# Mutations in a minibinder against a Lactobacillus PTS subunit IIA

The target was the PTS sugar transporter subunit IIA from Lactobacillus.

Target sequence: MAKFTKNDIQLKVEASDCFDAIQKSADLLIASNAITENYVKEIFATYKKFGPYFVIAPGIALAHSRPSKSVRHKAISLITLKSPINFGNKENDPVFIVCVIASTNGNDHIALLKQLGQFLGIRNNIEFLKRAEGQKDVCKIVTLLNKKWEE

Starting minibinder: SRDQFFRSLIIIVLDMMDDDDDYDEEDIEELEDFIEFVKKNTDGDEFDELIKRLEEALDKREKR

The two are predicted to dock like this:
Amino acid sequence: MAKFTKNDIQLKVEASDCFDAIQKSADLLIASNAITENYVKEIFATYKKFGPYFVIAPGIALAHSRPSKSVRHKAISLITLKSPINFGNKENDPVFIVCVIASTNGNDHIALLKQLGQFLGIRNNIEFLKRAEGQKDVCKIVTLLNKKWEE
Amino acid sequence: SRDQFFRSLIIIVLDMMDDDDDYDEEDIEELEDFIEFVKKNTDGDEFDELIKRLEEALDKREKR
Repeated sequence: MAKFTKNDIQLKVEASDCFDAIQKSADLLIASNAITENYVKEIFATYKKFGPYFVIAPGIALAHSRPSKSVRHKAISLITLKSPINFGNKENDPVFIVCVIASTNGNDHIALLKQLGQFLGIRNNIEFLKRAEGQKDVCKIVTLLNKKWEE
Repeated sequence: SRDQFFRSLIIIVLDMMDDDDDYDEEDIEELEDFIEFVKKNTDGDEFDELIKRLEEALDKREKR
């Protein structure tokens, strides 16, 4: 599992388009030295080649590439958008949750997907994210993301 | 939908596993844990097939 801190979360972020939204989520991981800008370029290259494949469910984008040497250590960032943005996926647009997933190997990638899935797979957490703002709510999200959901 | 979310998670894991030959006991444990997680959260014929593909990938790694 990754250990989330408040620095991995930003709420009600303003973004101009899908690339800006992904960059702003990724900037949290650049600031924490988890990834380089090259990893963001890898994500954008994959998007340009295959379309908005990472818009995986209504309102949710999991921006990622395969495990990469441009990742210094495993990490996840999560932002919510002040105004939802169309990413080009008609079934799942507009997007308001933008995560960046970064890993150095397949095992960590699987663990991060499970960790994020345990949180985002719960409808009440999605509804909470729609209204969440401010540092008190950031702390709640960090607590929930670090929780072990074994039952 | 919730099914769409879990379908997408499983597909991401399956895509990643096609080309990775450097697995150890911790790698097997994480895949086992992921399989149990998705089993608890999904039901129906589509997921039975996706889970079978995950289990086949696990079996392949365990035989090394």

All structures and effects on binding came from computational prediction, and none was measured.

## R2N, I12N, E30Q and F37Q

The first variant combined R2N, I12N, E30Q and F37Q, and its predicted effect was strongly negative. In the binder's first helix, N12 formed hydrogen bonds to target H64 and H109, and N2 kept one to target G121. In the second, Q30 hydrogen-bonded to target N107, but Q37 lost the phenylalanine's contacts with target K114, G117 and Q118. The new polar bonds probably could not repay the lost hydrophobic packing. The starting design remained the parent.

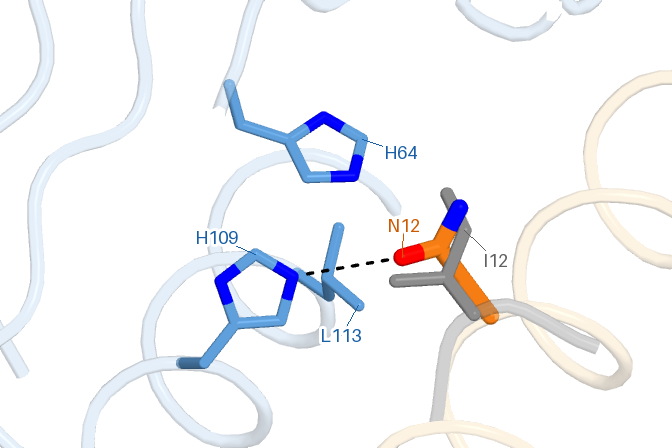
Binder mutation I12N beside target H64, H109 and L113, with the old side chain gray, the new one orange and target residues blue. Dashes in these pictures mark polar contacts in a single prediction; the description keeps to bonds found in a majority of the models.

## S8T, E30S, D33Y and F34L

Together, S8T, E30S, D33Y and F34L were expected to hurt binding badly. T8 lacked the serine's hydrogen bond to the backbone of target I56, and L34 only grazed target I110, where phenylalanine had rested against both I110 and K114. S30 and Y33 did reach target K114, but the whole binder shifted and its I12 left target L113.

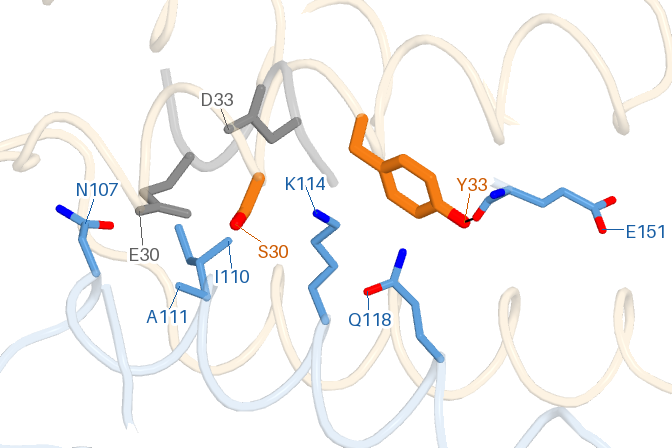
E30S and D33Y with target N107, I110, A111, K114, Q118 and E151.

## S1I, D15S and E30R

The predicted effect of S1I, D15S and E30R was negative. Neither I1 nor S15 held a steady contact, whereas D15 had made a backbone hydrogen bond to target R66. R30 brought a positive charge close to target K74, a likely source of repulsion, and binder V13 and M16 both lost contact with target I110.

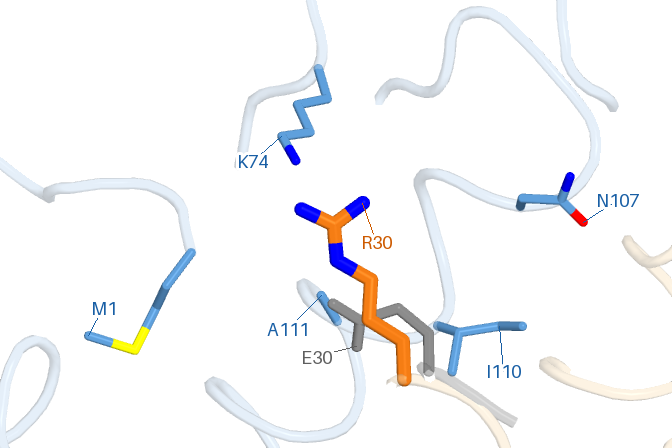
E30R with target K74, N107, I110 and A111.

## F5W, S8E and E30Q

A variant carrying F5W, S8E and E30Q was expected to hurt severely, and it could not be placed reliably on the target. In the parent, binder F5 lay against target I56, A57, G117, L120 and G121, with S8 bonded to the I56 backbone nearby. A bulkier ring and a longer, charged side chain may have crowded this largely nonpolar patch.

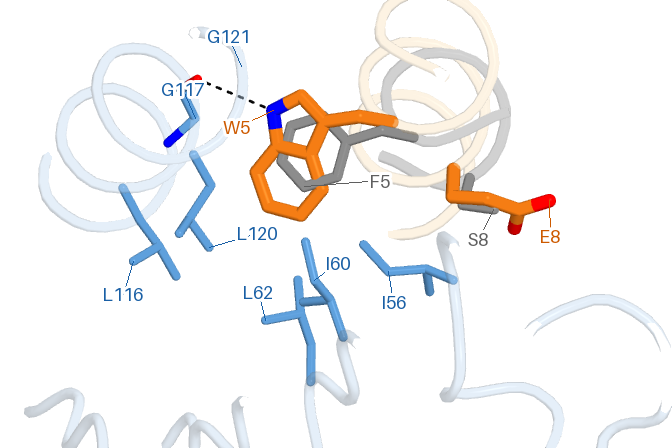
F5W and S8E with target I56, L62, G117, L120 and G121.

## R2Y, I12Q, M16F and E30L

For R2Y, I12Q, M16F and E30L, the predicted effect was strongly negative. F16 reached target R66 and P67 but gave up the methionine's contact with I110. Y2 traded a hydrogen bond to target G121 for packing, and L30 lay against target N107 and A111. Q12 only brushed target H64 and L113, suggesting again that an amide was a poor substitute for isoleucine there.

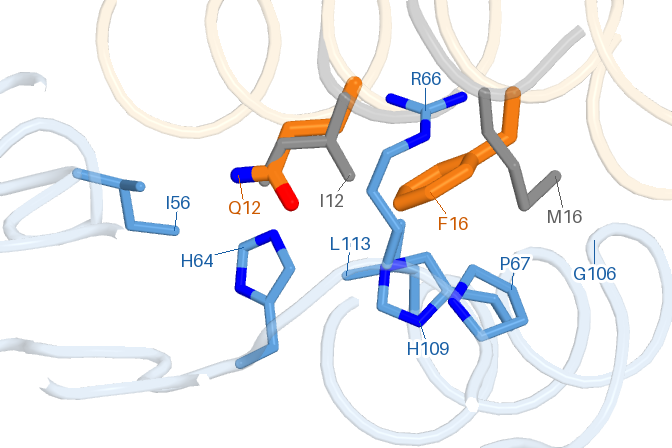
M16F and I12Q with target H64, R66, P67, G106, H109 and L113.

## S8T, M16L and L31F

S8T, M16L and L31F were expected to hurt considerably. Threonine again failed to reproduce the hydrogen bond from binder S8 to target I56. The shorter, branched L16 kept target H109 but lost G106 and I110. Although F31 gained contact with target I110, binder I12 and F34 lost target L113 and K114, respectively.

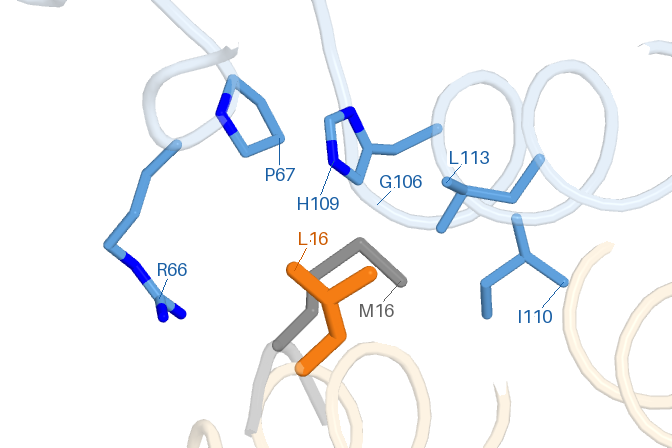
M16L with target G106, H109, I110 and L113.

## L9M, E26D and L31E

Combining L9M, E26D and L31E gave a large negative predicted effect. M9 met target L113 and G117 more closely than leucine had, while positions 26 and 31 stayed at the fringe of the interface. Binder F6, F34 and F37 each lost some contact with the target. A charge at position 31 may have disturbed packing between the binder's helices, but the contacts did not establish a cause.

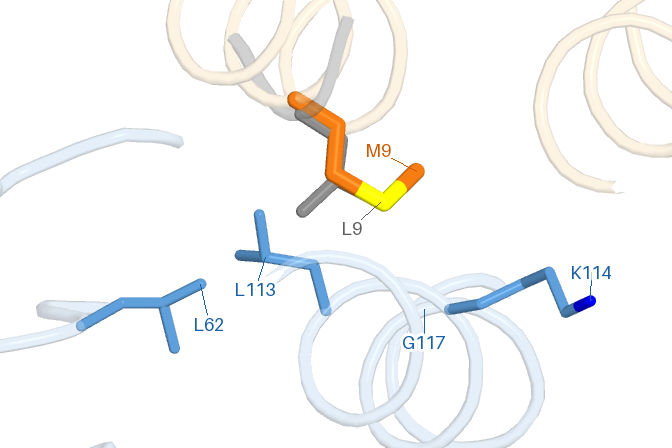
L9M with target L62, L113, K114 and G117.

## D15I, D27E and F37Q

With D15I, D27E and F37Q, the predicted effect was strongly negative, and no dependable binding arrangement emerged. The original residues had contacted target R66, N107 and the K114–Q118 stretch, respectively. F37Q recurred from the first variant, consistent with a need for a hydrophobic side chain there, though it was never tested alone.

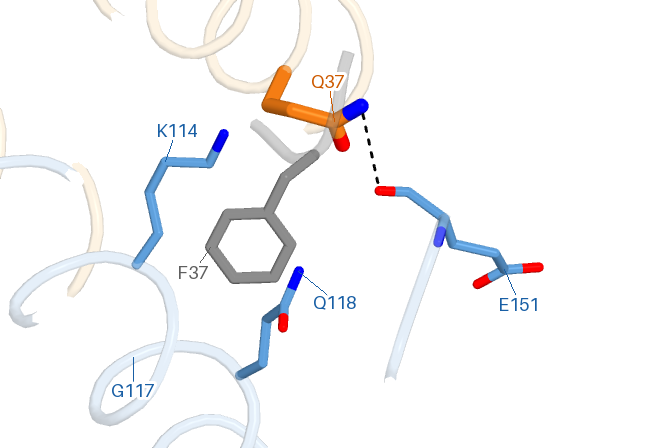
F37Q with target K114, G117, Q118 and E151.

## S8Y, M16F and D27E

The mutations S8Y, M16F and D27E were expected to do substantial harm. Y8 hydrogen-bonded to the backbone of target Y53 instead of I56, and binder Q4 lost its bond to target N92. F16 touched target P67 and H109 but neither G106 nor I110. E27 stayed against target N107, so the losses seemed to lie along the binder's first helix.

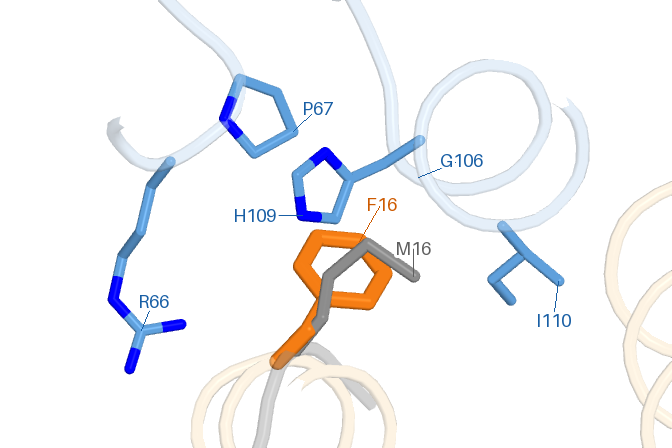
M16F with target R66, P67, G106, H109 and I110.

## F6D, L9E and E30Q

F6D, L9E and E30Q had a sharply negative predicted effect, leaving the binder's position uncertain. Binder F6 had covered target G121, L9 had sat loosely beside target L62, L113 and G117, and E30 had touched target N107. Acidic groups at 6 and 9 would probably be costly to bury against such a nonpolar surface.

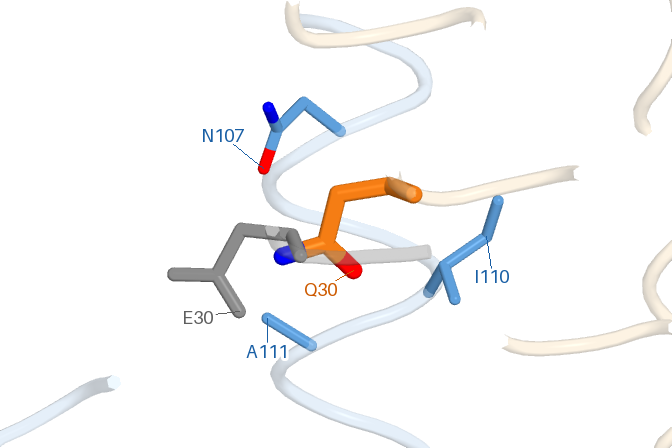
E30Q with target N107, I110 and A111.

## D27Q, E30S and F37L

The predicted effect of D27Q, E30S and F37L was roughly neutral, and the parent was kept. Q27 and S30 each gained a hydrogen bond to target N107, with S30 also touching I110. Unlike glutamine, L37 preserved the contacts with target K114, G117 and Q118, suggesting that a nonpolar side chain could serve here without being aromatic.

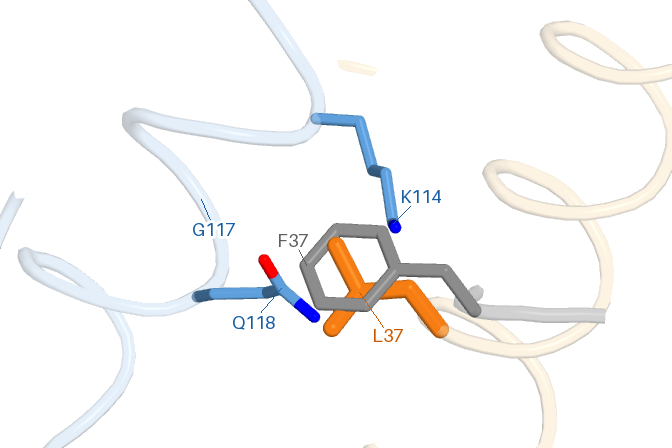
F37L with target K114, G117 and Q118.

## F5L, M16Y and E26A

F5L, M16Y and E26A were expected to help, and this variant became the parent. Y16 kept the methionine's contacts with target G106, H109 and I110 and extended to R66 and P67. It also hydrogen-bonded to the G106 backbone and, through its own backbone, to R66, which binder D19 now lay against. L5 retained only target I56 and L120, and A26 remained peripheral. The broad reach of tyrosine, which phenylalanine had not matched, was a plausible but unisolated source of the gain.

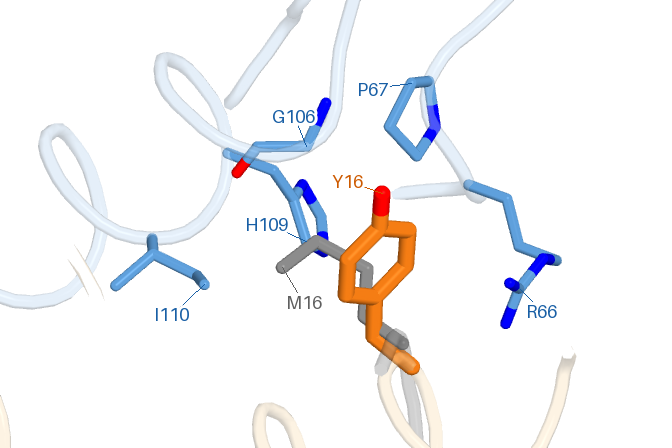
M16Y with target R66, P67, G106, H109 and I110.

## Q4P, D19P and D27T

Added to the new parent, Q4P, D19P and D27T were expected to hurt greatly, and the complex could not be modelled with confidence. Binder Q4 had hydrogen-bonded to target E91, D19 had formed a salt bridge with target R66, and D27 had bonded to target N107. Proline could supply neither of the first two interactions and may also have distorted the first helix or the following loop.

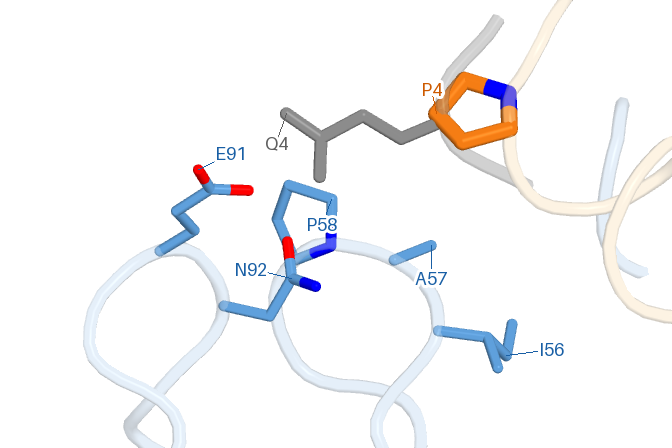
Q4P with target I56, A57, P58, E91 and N92.

## S1L, Q4L, L9Y and Y16W

The set S1L, Q4L, L9Y and Y16W had a strongly negative predicted effect and yielded no trustworthy complex. Binder S1 had been marginal, but L4 could not repeat the hydrogen bond to target E91. Y9 added bulk facing target L113 and G117, and W16 may have fitted poorly between target R66 and I110.

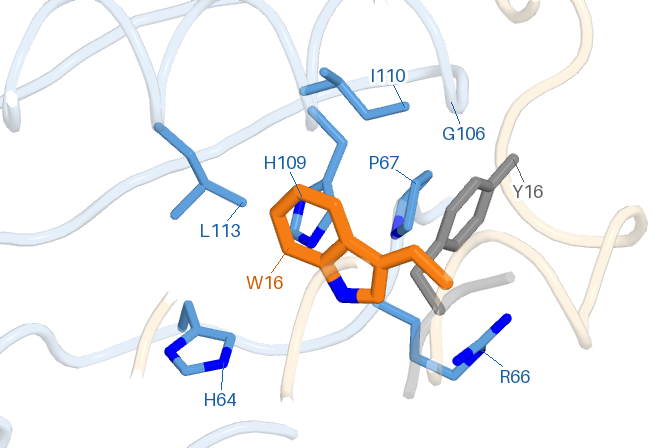
Y16W laid onto the parent's pose, with target R66, P67, G106, H109 and I110.

## Q4R, L5K, L31D and F34L

Q4R, L5K, L31D and F34L were expected to hurt markedly, with no reliable fit to the target. Binder Q4 had lain against target A57 and P58, and L5 against I56 and L120, a poor setting for a charged lysine. D31 and L34 also reduced the hydrophobic surface facing target I110. Any of these could have contributed.

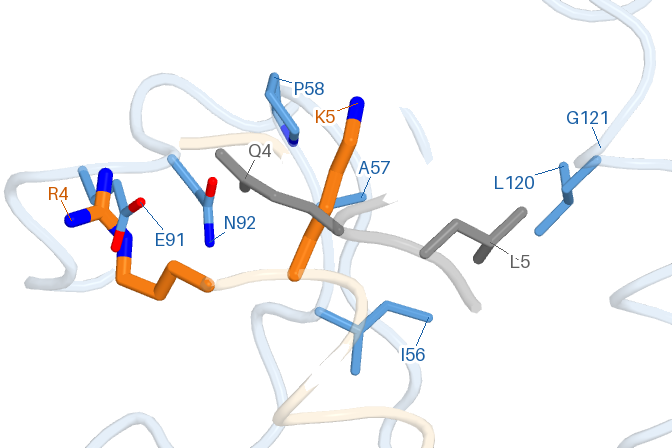
L5K and Q4R laid onto the parent's pose, with target I56, A57, P58, E91 and L120.

## Q4L, L5E, A26L and E30A

The predicted effect of Q4L, L5E, A26L and E30A was also strongly negative, and the binding mode was unresolved. Positions 26 and 30 had faced target N107, and position 4 had bonded to target E91. Glutamate at 5, like lysine, would put a charge against target I56 and L120, suggesting that neither sign suited this patch.

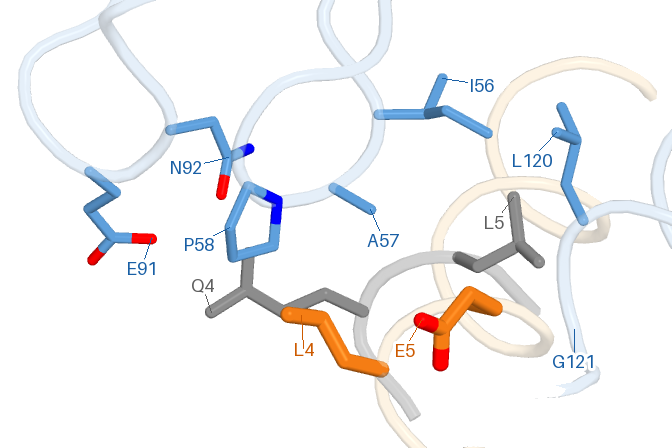
L5E and Q4L with target I56, A57, P58, E91 and L120.

## R2K, D27T, E30S and F37W

R2K, D27T, E30S and F37W had a positive predicted effect and were carried forward. T27 touched target G106 and bonded to the N107 backbone, while S30 bonded to both the backbone and side chain of N107. W37 covered target K114, G117 and Q118, and binder L31 and D33 gained contact with target I110 and K114, respectively. These gains apparently outweighed the lost hydrogen bonds from binder position 2 to target G121 and from Y16 to target G106. D27T and E30S had each appeared in poorer variants, so the credit belonged to the combination.

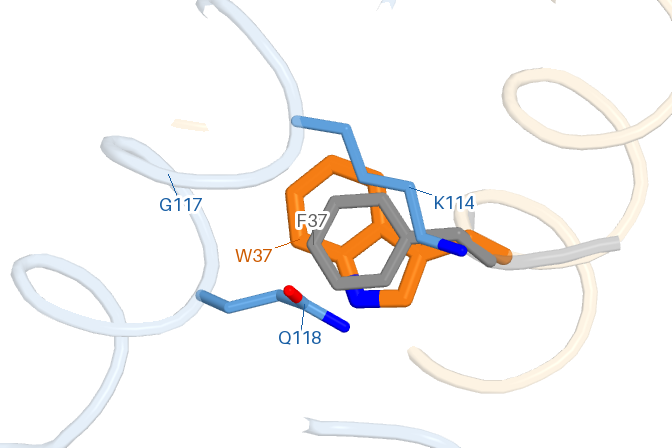
F37W with target K114, G117 and Q118.

## Q4R, L5Q, L9P and F34I

On this parent, Q4R, L5Q, L9P and F34I were expected to hurt heavily, and no credible pose was found. Proline at 9 probably disrupted the binder's first helix. Q5 would set an amide against target I56 and L120, and I34 removed the ring that had met target I110.

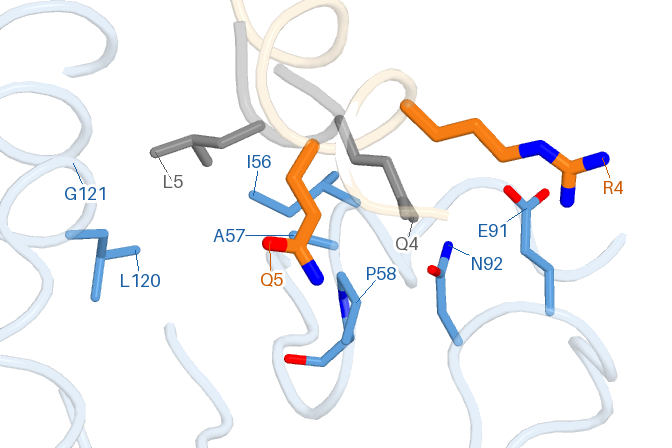
L5Q and Q4R laid onto the parent's pose, with target I56, A57, P58 and L120.

## S30N, L31E and F34L

For S30N, L31E and F34L, the predicted effect was large and negative, with the binder's placement in doubt. All three original residues had touched target I110, and S30 had also bonded to target N107. Adding a charge and shrinking the phenylalanine probably weakened the hydrophobic cover over I110.

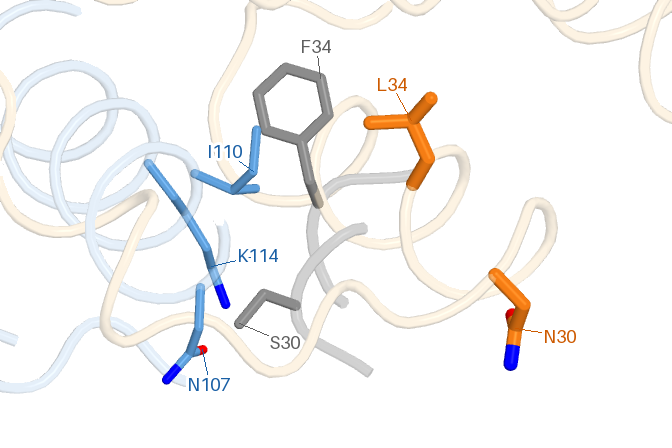
S30N and F34L laid onto the parent's pose, with target N107, I110 and K114.

## What the predictions favored

The best design carried R2K, F5L, M16Y, E26A, D27T, E30S and F37W. It had a confidently modelled interface and was predicted to bind better than the starting design.

Final minibinder: SKDQLFRSLIIIVLDYMDDDDDYDEATIESLEDFIEWVKKNTDGDEFDELIKRLEEALDKREKR

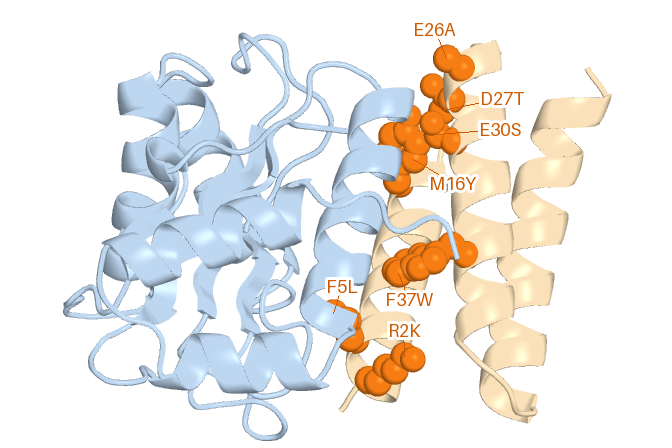
The final complex, with the target pale blue, the binder pale orange and side chains that differ from the start as orange spheres.

Because mutations always came in groups, preferences at single positions were inferences. Along the binder's first helix, the predictions favored leucine or phenylalanine at 5 against target I56 and L120, serine at 8 bonded to the I56 backbone, and isoleucine at 12 against target H64 and L113. Tyrosine was preferred at 16, spanning target R66, P67, G106, H109 and I110, with binder D15 and D19 also engaging R66.

Along the second helix, they favored small hydroxyl-bearing residues at 27 and 30 around target N107, and leucine at 31 with phenylalanine at 34 over target I110. Position 37 called for a sizeable hydrophobic side chain across target K114, G117 and Q118, with tryptophan in the best design.

The predictions disfavored variants with polar or charged replacements at binder positions 5, 6, 9, 12, 31 and 37, larger residues at 8, smaller ones at 34, arginine at 30 near target K74, or proline in the first helix or the following loop. Extra hydrogen bonds appeared useful only when the hydrophobic packing was preserved.